# Designing a nanobody against PurS

A tyrosine on a β-strand, offering both its ring and its backbone to a partner, marks this site on bacterial PurS, a subunit of phosphoribosylformylglycinamidine synthase. The binder is a 123-residue nanobody. Nothing here is measured: every structure and every effect on binding is a computed prediction.

Target sequence: MQKKYQAQIYVTLRPSVLDPAGVAVQSGLKNLGYDNVEQVRIGKYIEMKLTAASEEEARQQLERACDQLLANPVIENYRFDLKEMTTASKADV

Starting nanobody: EVQLVESGGGLVQPGGSLTLSCAASGFTFSSRAMAWYRQAPGKKRELVAGITASGKTNYMDSVKGRFTISRDNAKNSVYLQMNSLRAEDTAVYYCATSRWANAADEEEDIGLWGQGTLVTVSS

Co-folded model of the target and the binder:
């Protein structure tokens, strides 16, 4: 039986990779008086929905998608959360 | 509450074997990379082995071919099979969970550490 899942995917550069956008944001925060900020890292947040027979199948599909497209595994790390969507009528989602 | 509990450490002779276990609770284990680190007296903590959420493994050079990391997502557990143990493998071994699905090979990546289990390789 196919189930629906909502995925929240977080992608960021590996710690050893320079993040020019993060550096620029840190400089901007310093100019605004936030002198206590030591490091800023900028990443991507991706939301998507998918169907699968189980949560494990959904995780495997999502990991393949991250490795193939959503992230560059050489320079980026990723994590994700999966949540099974209710099939009941729309209570408030 | 989030926890990692190691077990299986002990005293073993050179050439012997041990299996370390780590039971996880309080988080979505199957979506996280996991690792074993170790710290010998007077040394920095170092990566021993890592395993991604999908099951891809990596090892430090000195343990390659002797140690095997594995995971059982149904039991929320990660294991380290240690064979052909040597005196230099003596250390406190730590289970670690990564913030990421695909990386656990740097301490910056680690979101949670276990309490550690002592492995002593001595004749």
């Amino acid at each position: 039986m196919q189930k629906k899942y909502q995925a929240q995917i977080y992608v960021t550069l590996r710690p050893s990779v320079l993040d020019p956008a993060g550096v620029a944001v840190q400089s901007g925060l310093k100019n605004l008086g936030y002198d206590n900020v030591e490091q800023v890292r900028i990443g991507k947040y991706i939301e998507m929905k998918l169907t699968a027979a189980s949560e494990e199948e959904a995780r495997q599909q999502l990991e393949r998608a991250c490795d193939q497209l959503l992230a560059n595994p050489v320079i980026e790390n990723y994590r994700f959360d999966l949540k099974e969507m209710t099939t009941a009528s729309k209570a408030d989602v | 509450e989030v926890q990692l509990v190691e077990s299986g450490g002990g005293l073993v002779q050179p050439g012997g074997s041990l299996t370390l276990s780590c039971a996880a609770s309080g988080f979505t284990f199957s979506s996280r990379a996991m690792a074993w680190y170790r710290q010998a007296p007077g040394k920095k903590r170092e990566l021993v082995a890592g395993i991604t959420a999908s099951g891809k493994t990596n090892y430090m050079d000195s343990v390659k071919g002797r140690f095997t990391i594995s995971r059982d997502n149904a039991k929320n557990s990660v294991y380290l099979q240690m064979n052909s143990l040597r005196a230099e493998d003596t250390a406190v071994y730590y289970c670690a969970t990564s913030r990421w699905a695909n990386a656990a090979d740097e301490e910056e990546d680690i979101g949670l550490w276990g309490q550690g289990t002592l492995v002593t390789v001595s004749s």

Numbering is sequential along each chain and follows no antibody scheme. At the start, binder W100, A101 and N102 in CDR3 lie against that tyrosine, target Y78. Each mutant is made from and compared with the best design so far, the parent sequence, which changes only where stated.

1. Q: Binder T28, in CDR1, grazes target R59. Which way does predicted affinity move with T28P? A: It stays about where it is. The proline makes no lasting contact, binder S30 loses its hydrogen bond to target R59, and binder R32 comes near the like-charged target R79. Together these changes seem to matter little.

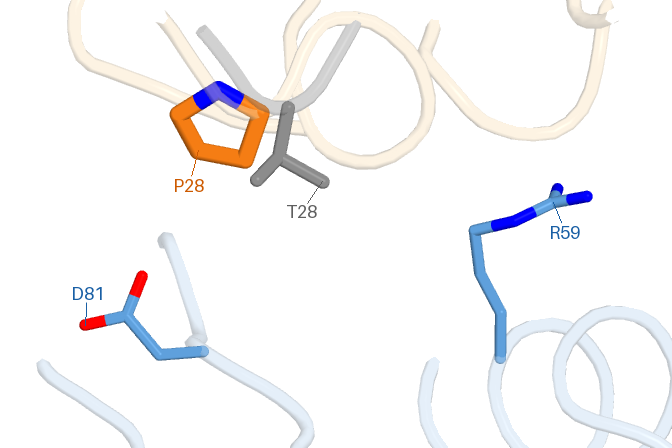
T28P near target R59 and D81, with the old side chain gray, the new one orange and target residues blue. Dashes in these pictures mark polar contacts in a single prediction; the text follows the consensus of the predictions, so the two can differ.

2. Q: Binder W100 rests against target T12, N77, Y78 and R79. Would W100P bind any differently from the parent sequence? A: Yes, far more weakly in the prediction. No reliable binding arrangement emerges. Proline removes a broad aromatic surface and constrains the backbone, and either could unseat CDR3.

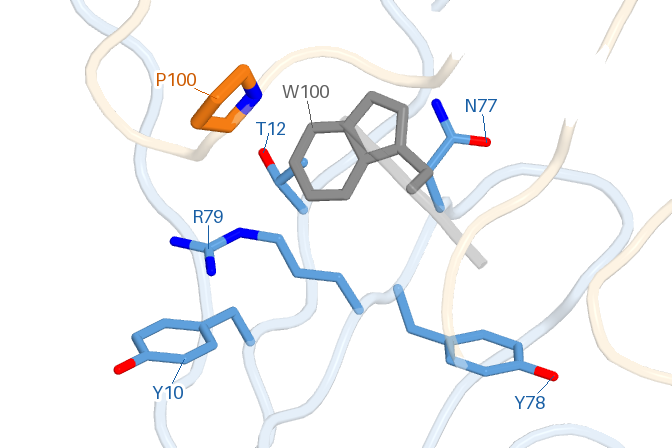
W100P, overlaid on the parent's pose, with target T12, N77, Y78 and R79.

3. Q: Binder N102 hydrogen-bonds to the backbone of target E76 and Y78 and leans on Y78. Up, down or flat: how does N102D affect modelled binding? A: Down. The nanobody's placement becomes uncertain. Aspartate has asparagine's shape but lacks its amide hydrogen-bond donor, which the target backbone probably needs.

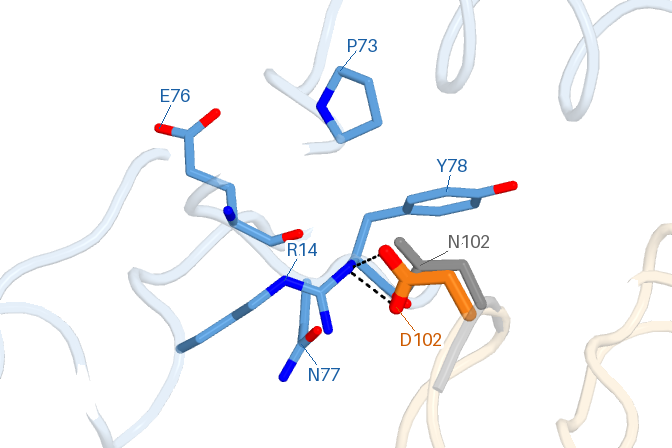
N102D with target E76, N77 and Y78.

4. Q: Binder W100 and N102 hold the target's Y78 strand, while binder E106 skims target P15 and S16. How does W100Y/N102S/E106D alter recognition? A: Predicted recognition worsens. The complex is too uncertain for its contacts to be read. All three side chains shrink and may lose reach, but their effects cannot be separated.

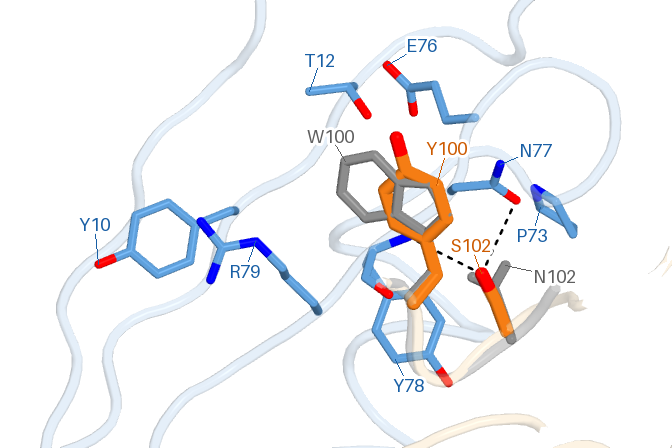
W100Y and N102S with target T12, E76, N77, Y78 and R79.

5. Q: Binder A101 touches target Y78 and shares a backbone-to-backbone hydrogen bond with it. Any binding penalty or bonus from A101Q? A: A predicted bonus, and this becomes the parent sequence. Glutamine keeps those contacts, lies along target R79 and F80, and hydrogen-bonds to the F80 backbone, so its longer polar side chain appears to grip more of the strand. Binder E106 gains a hydrogen bond to target S16, and binder D109 engages target P15 and N77, although binder S30 loses its bond to target R59.

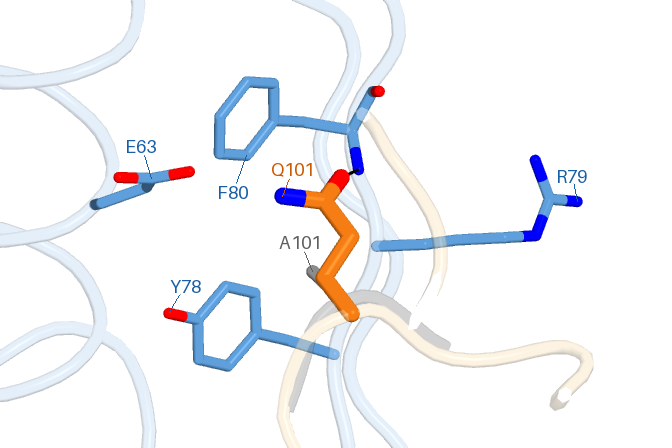
A101Q with target Y78, R79 and F80.

6. Q: Binder R99 brushes target R79, binder E108 and D109 rest on target P15, and D109 hydrogen-bonds to target N77. What does R99P/E108R/D109A do to affinity? A: It sharply reduces predicted affinity. No dependable complex forms. A stiffened loop, a reversed charge and a lost hydrogen-bonding group are all plausible causes.

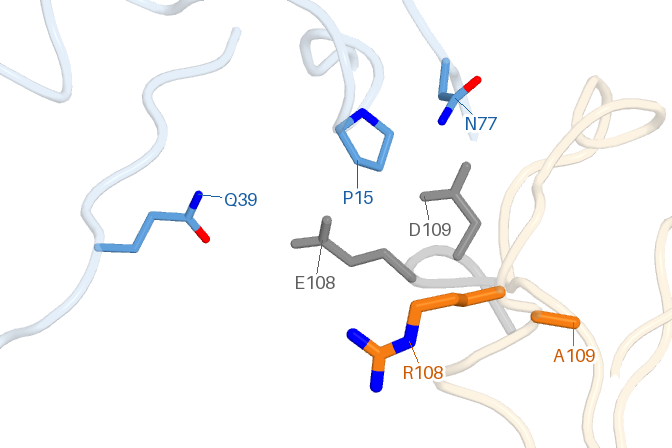
E108R and D109A with target P15 and N77.

7. Q: Binder Q101 spans target Y78 to F80, and binder E106 contacts target P15 and S16. Which way does affinity move with Q101P/E106D? A: Steeply downward in the prediction, with the nanobody's position unresolved. Proline lacks both a backbone NH for strand pairing and glutamine's reach, making it the likelier cause, though E106D may contribute.

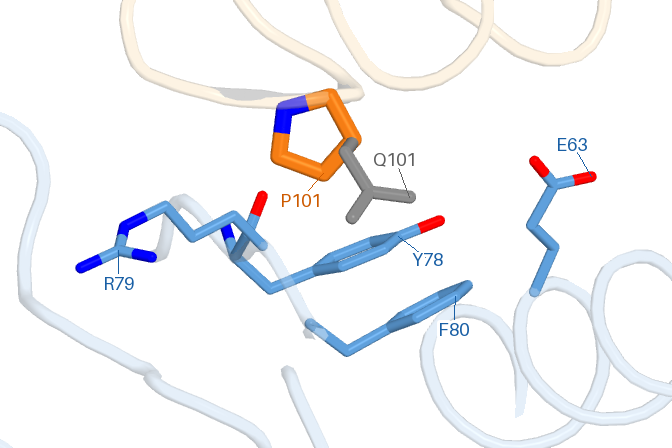
Q101P, overlaid on the parent's pose, with target Y78, R79 and F80.

8. Q: Binder R32 has no regular partner, while binder W100 and N102 sit on the target's Y78 strand. Would R32S/W100F/N102S bind any differently? A: Yes, it is predicted to bind much more weakly. Binder S32 also lacks a partner, and F100 keeps target N77 and Y78 but loses T12 and R79. Binder S102 trades the hydrogen bond to target E76 for one to N77, which binder D109 releases. Poorer coverage of the strands probably explains the drop.

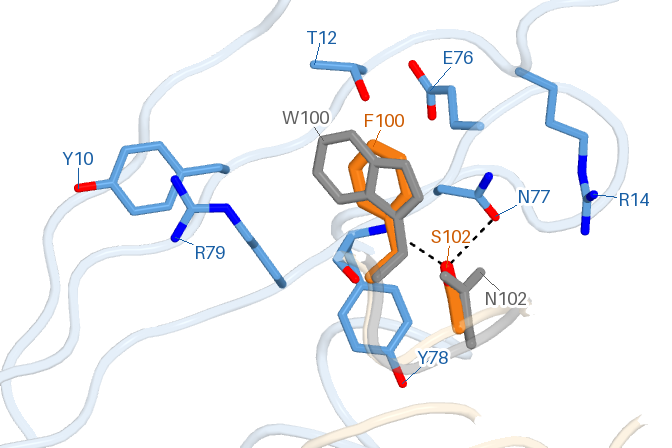
W100F and N102S with target T12, E76, N77, Y78 and R79.

9. Q: Binder A53, in CDR2, only just reaches target E63. Is binding up, down or flat with A53S? A: Essentially flat, as computed, so the parent sequence stands. The new hydroxyl hydrogen-bonds to target E63, perhaps gaining little over the bonds both groups would make with water.

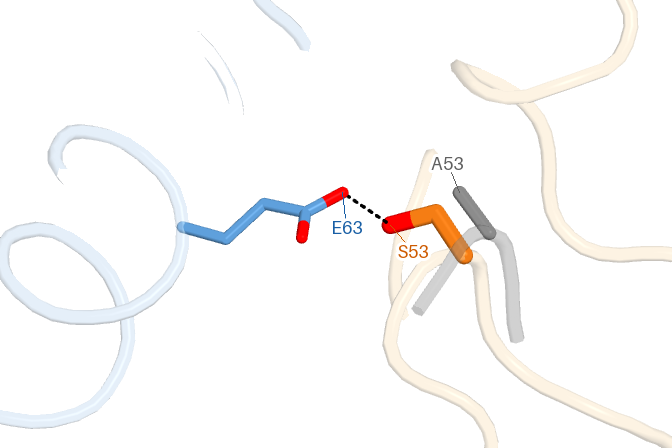
A53S with target E63.

10. Q: Binder A53 lies near target E63, and binder D109 contacts target P15 and N77. How does A53S/D109E alter recognition? A: Predicted recognition improves, and both replacements enter the parent sequence. Binder S53 bonds to target E63, while E109 keeps the aspartate's contacts and adds a salt bridge to target R14. Binder E106 also gains a bridge to that arginine. Since A53S alone is neutral, glutamate's extra reach probably supplies the gain, possibly with the serine's help.

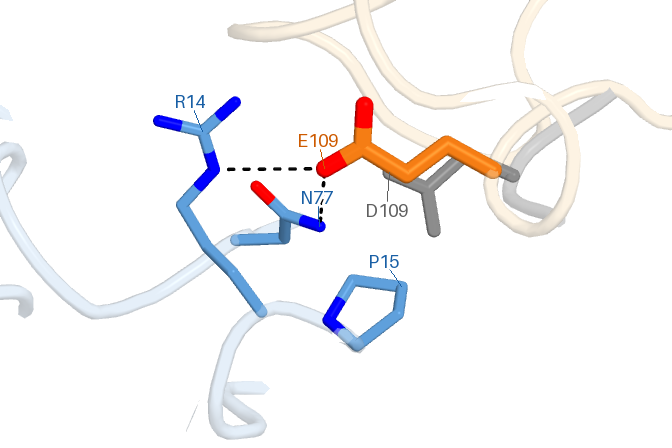
D109E with target R14, P15 and N77.

11. Q: Binder K56 grazes target D67, and binder Q101 runs along target Y78 to F80. Any penalty or bonus from K56Y/Q101Y? A: A large predicted penalty. Binder Y56 finds no stable partner, yet Y101 reproduces glutamine's interactions. The contacts do not explain a loss this large.

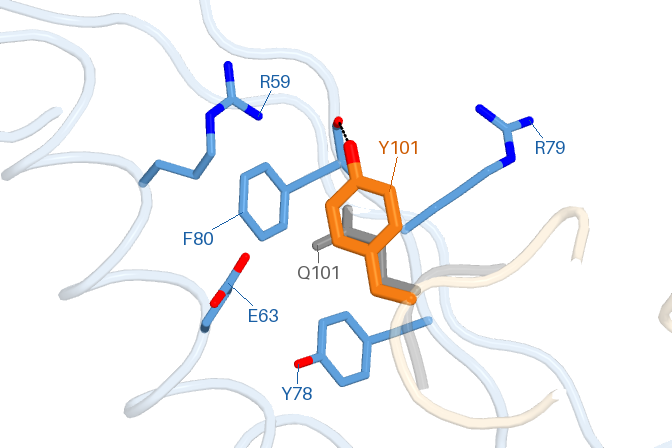
Q101Y with target Y78, R79 and F80.

12. Q: Binder N102 bonds to the backbone of target E76 and Y78, and binder E108 lies against target P15. What does N102D/E108G do to affinity? A: It greatly reduces computed affinity, leaving no trustworthy arrangement. N102D is already unfavorable alone in an earlier parent, and glycine may add to that by removing packing and loosening the loop.

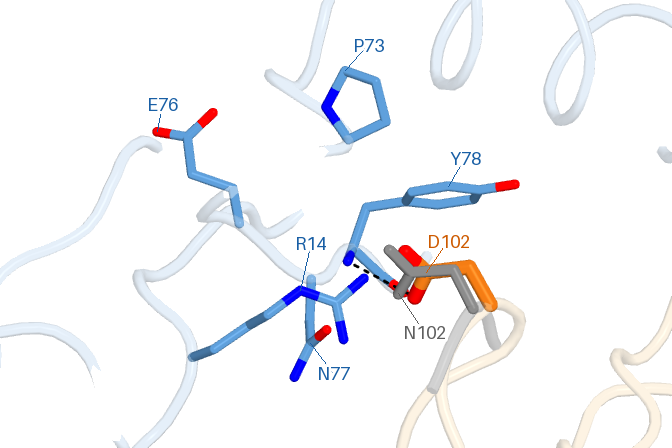
N102D with target R14, E76, N77 and Y78.

13. Q: Binder W100 covers target T12 and N77 to R79, binder A103 skims target R14 and N77, and binder D105 forms a salt bridge with R14. Which way does affinity move with W100Y/A103W/D105Y? A: Far downward, by prediction. Binder Y100, like phenylalanine before it, misses target T12 and R79. Binder W103 hardly meets target R14, and Y105 touches it without pairing charges. The smaller ring at 100 and the lost salt bridge may both count.

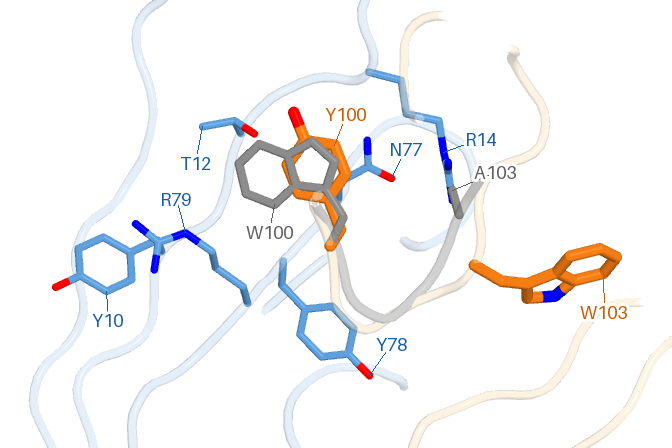
W100Y and A103W with target T12, R14, N77, Y78 and R79.

14. Q: Binder S53 bonds to target E63, while binder W100 and Q101 cover target T12 and N77 to F80. Would S53A/W100S/Q101A bind any differently? A: Yes, far more weakly as modelled. Binder A53 loses its hydrogen bond, S100 reaches only target N77, and A101 only target Y78. Bonds to target R14 and the S16 backbone also go. Binder S54 picks up target E63, apparently too little to offset the stripped strand contacts.

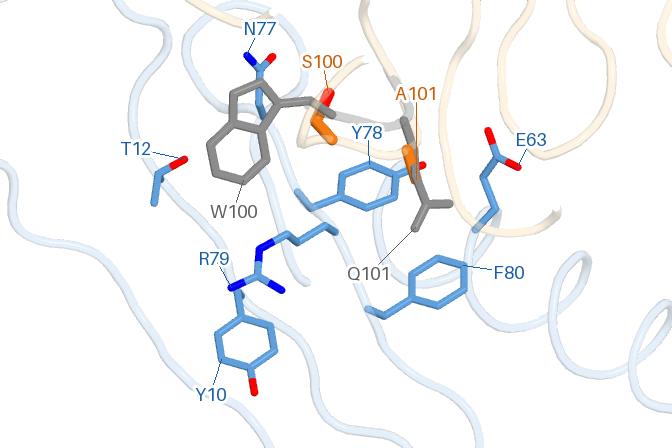
W100S and Q101A with target T12, N77, Y78, R79 and F80.

15. Q: Binder N102 holds target E76 and Y78. Binder E106 and E109 both pair with target R14, and bond to target S16 and N77 respectively. Is binding up, down or flat with N102S/E106D/E109D? A: Predicted binding is down. Binder S102 again swaps target E76 for N77, D106 keeps target R14 but exchanges S16 for P15, and D109 retains only target P15. Shorter side chains seem unable to maintain the polar network.

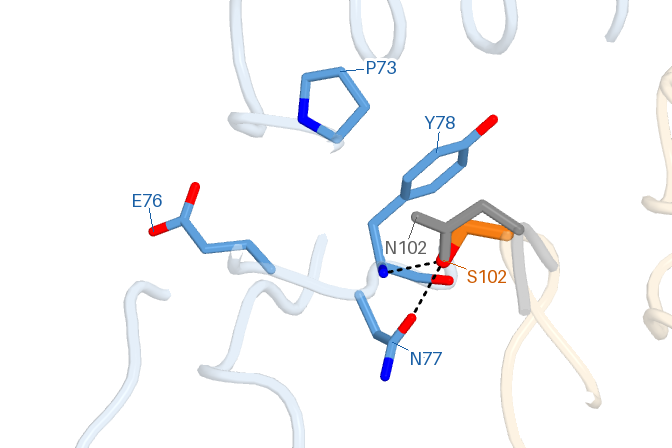
N102S with target E76, N77 and Y78.

16. Q: Binder S31 brushes target R59, binder S54 brushes target E63 and D67, and binder E106 bonds to target R14 and S16. How does S31Y/S54R/E106Q alter recognition? A: Modelled recognition improves, and this becomes the parent sequence. Binder Y31 hydrogen-bonds to target E55 and nestles against R59, F80 and L82. Binder R54 lies along target E63 and R64 and forms a salt bridge with D67. Binder Q106 merely touches target P15, so the new contacts around the helix probably outweigh those surrendered, though no replacement is tested alone.

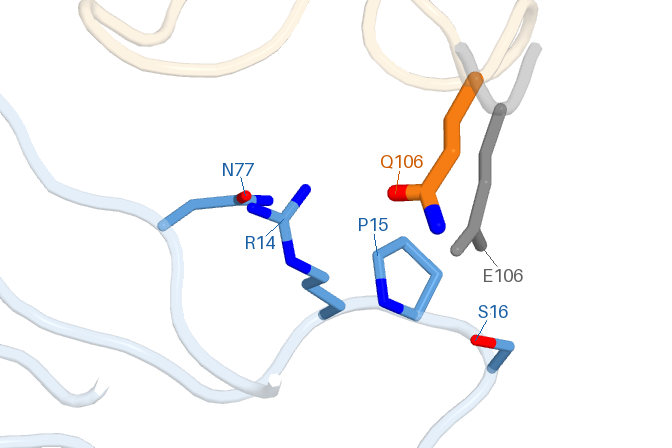
E106Q with target R14, P15 and S16.

17. Q: Binder Y31 and R54 engage the target helix from E55 to D67, and binder E109 now touches only target P15. Any penalty or bonus from Y31R/R54S/E109D? A: A heavy predicted penalty. Binder R31 pairs with target E55 but crowds the positive R59 and loses F80 and L82, while binder S54 scarcely reaches target E63. New bonds from binder K56 to target D67 and binder D109 to target N77 apparently cannot compensate.

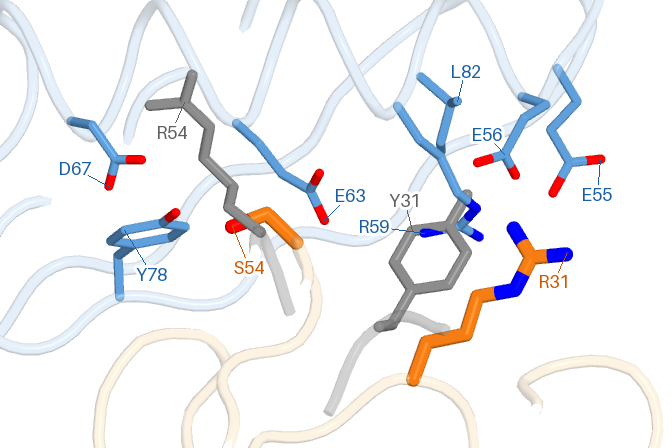
Y31R and R54S with target E55, R59, E63, D67 and L82.

18. Q: Binder N102 bonds to the backbone of target E76 and Y78 and fits against N77 and Y78. What does N102Y do to affinity? A: It lowers predicted affinity severely. The nanobody has no convincing placement, probably because a bulky ring cannot fit and bond as the small amide does.

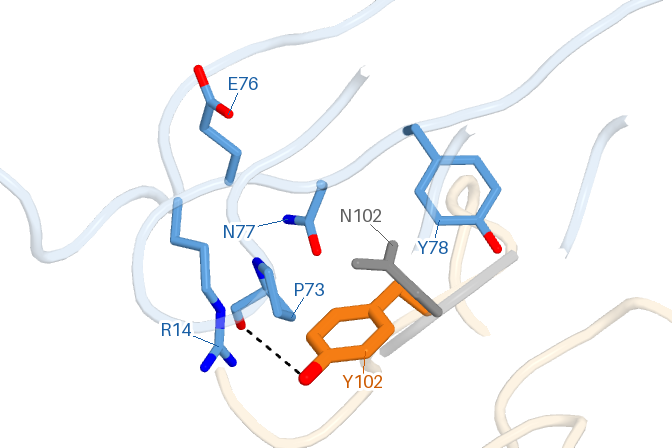
N102Y with target P73, E76, N77 and Y78.

19. Q: Binder S30 lightly contacts target R59 and E63. Which way does affinity move with S30D? A: Downward, in the prediction. The aspartate makes no persistent contact, and binder Y31 loses target L82. Repulsion from target E63 might be shifting CDR1.

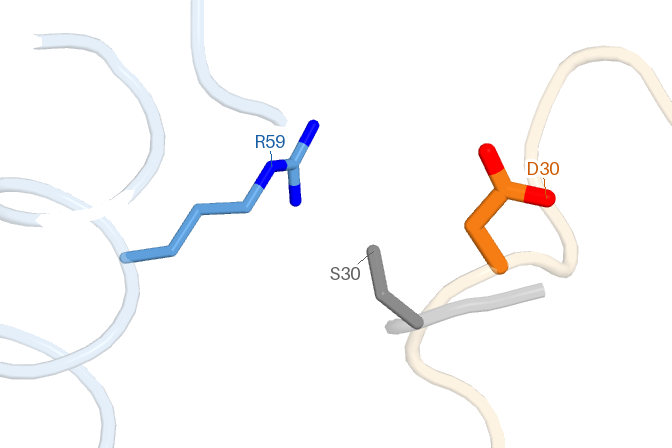
S30D with target R59.

The best design overall is mutant 16, which carries S31Y/A53S/S54R/A101Q/E106Q/D109E and is predicted to bind far better than the starting nanobody, with a confidently modelled interface.

Final sequence: EVQLVESGGGLVQPGGSLTLSCAASGFTFSYRAMAWYRQAPGKKRELVAGITSRGKTNYMDSVKGRFTISRDNAKNSVYLQMNSLRAEDTAVYYCATSRWQNAADQEEEIGLWGQGTLVTVSS

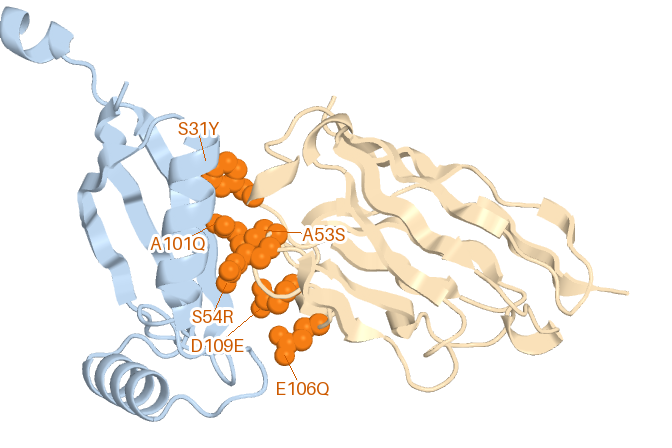
The whole final complex, with the target pale blue, the binder pale orange and side chains that differ from the start as orange spheres.

The predictions favor a binder whose CDR3 grips the target strand from E76 to F80. Binder position 100 suits tryptophan, broad enough to reach target T12 and R79. Position 101 suits glutamine, with its backbone free to pair with target Y78, and position 102 suits asparagine's small, neutral amide. Every mutant that replaces W100 or N102 fares worse.

Around that core, the favored design meets the target helix with tyrosine at binder position 31 and arginine at 54, the latter facing target D67. Serine at 53 is tolerated but adds little alone. Binder Q106, E108 and E109 rest on target P15, and the earlier salt bridges to target R14 appear dispensable in this setting. The predictions argue against proline at binder position 100, aspartate or a bulky ring at 102, and aspartate at 30. Less certainly, because the evidence comes from combined replacements, they also discourage smaller rings at 100, proline or tyrosine at 101, and a positive charge at 31 beside target R59.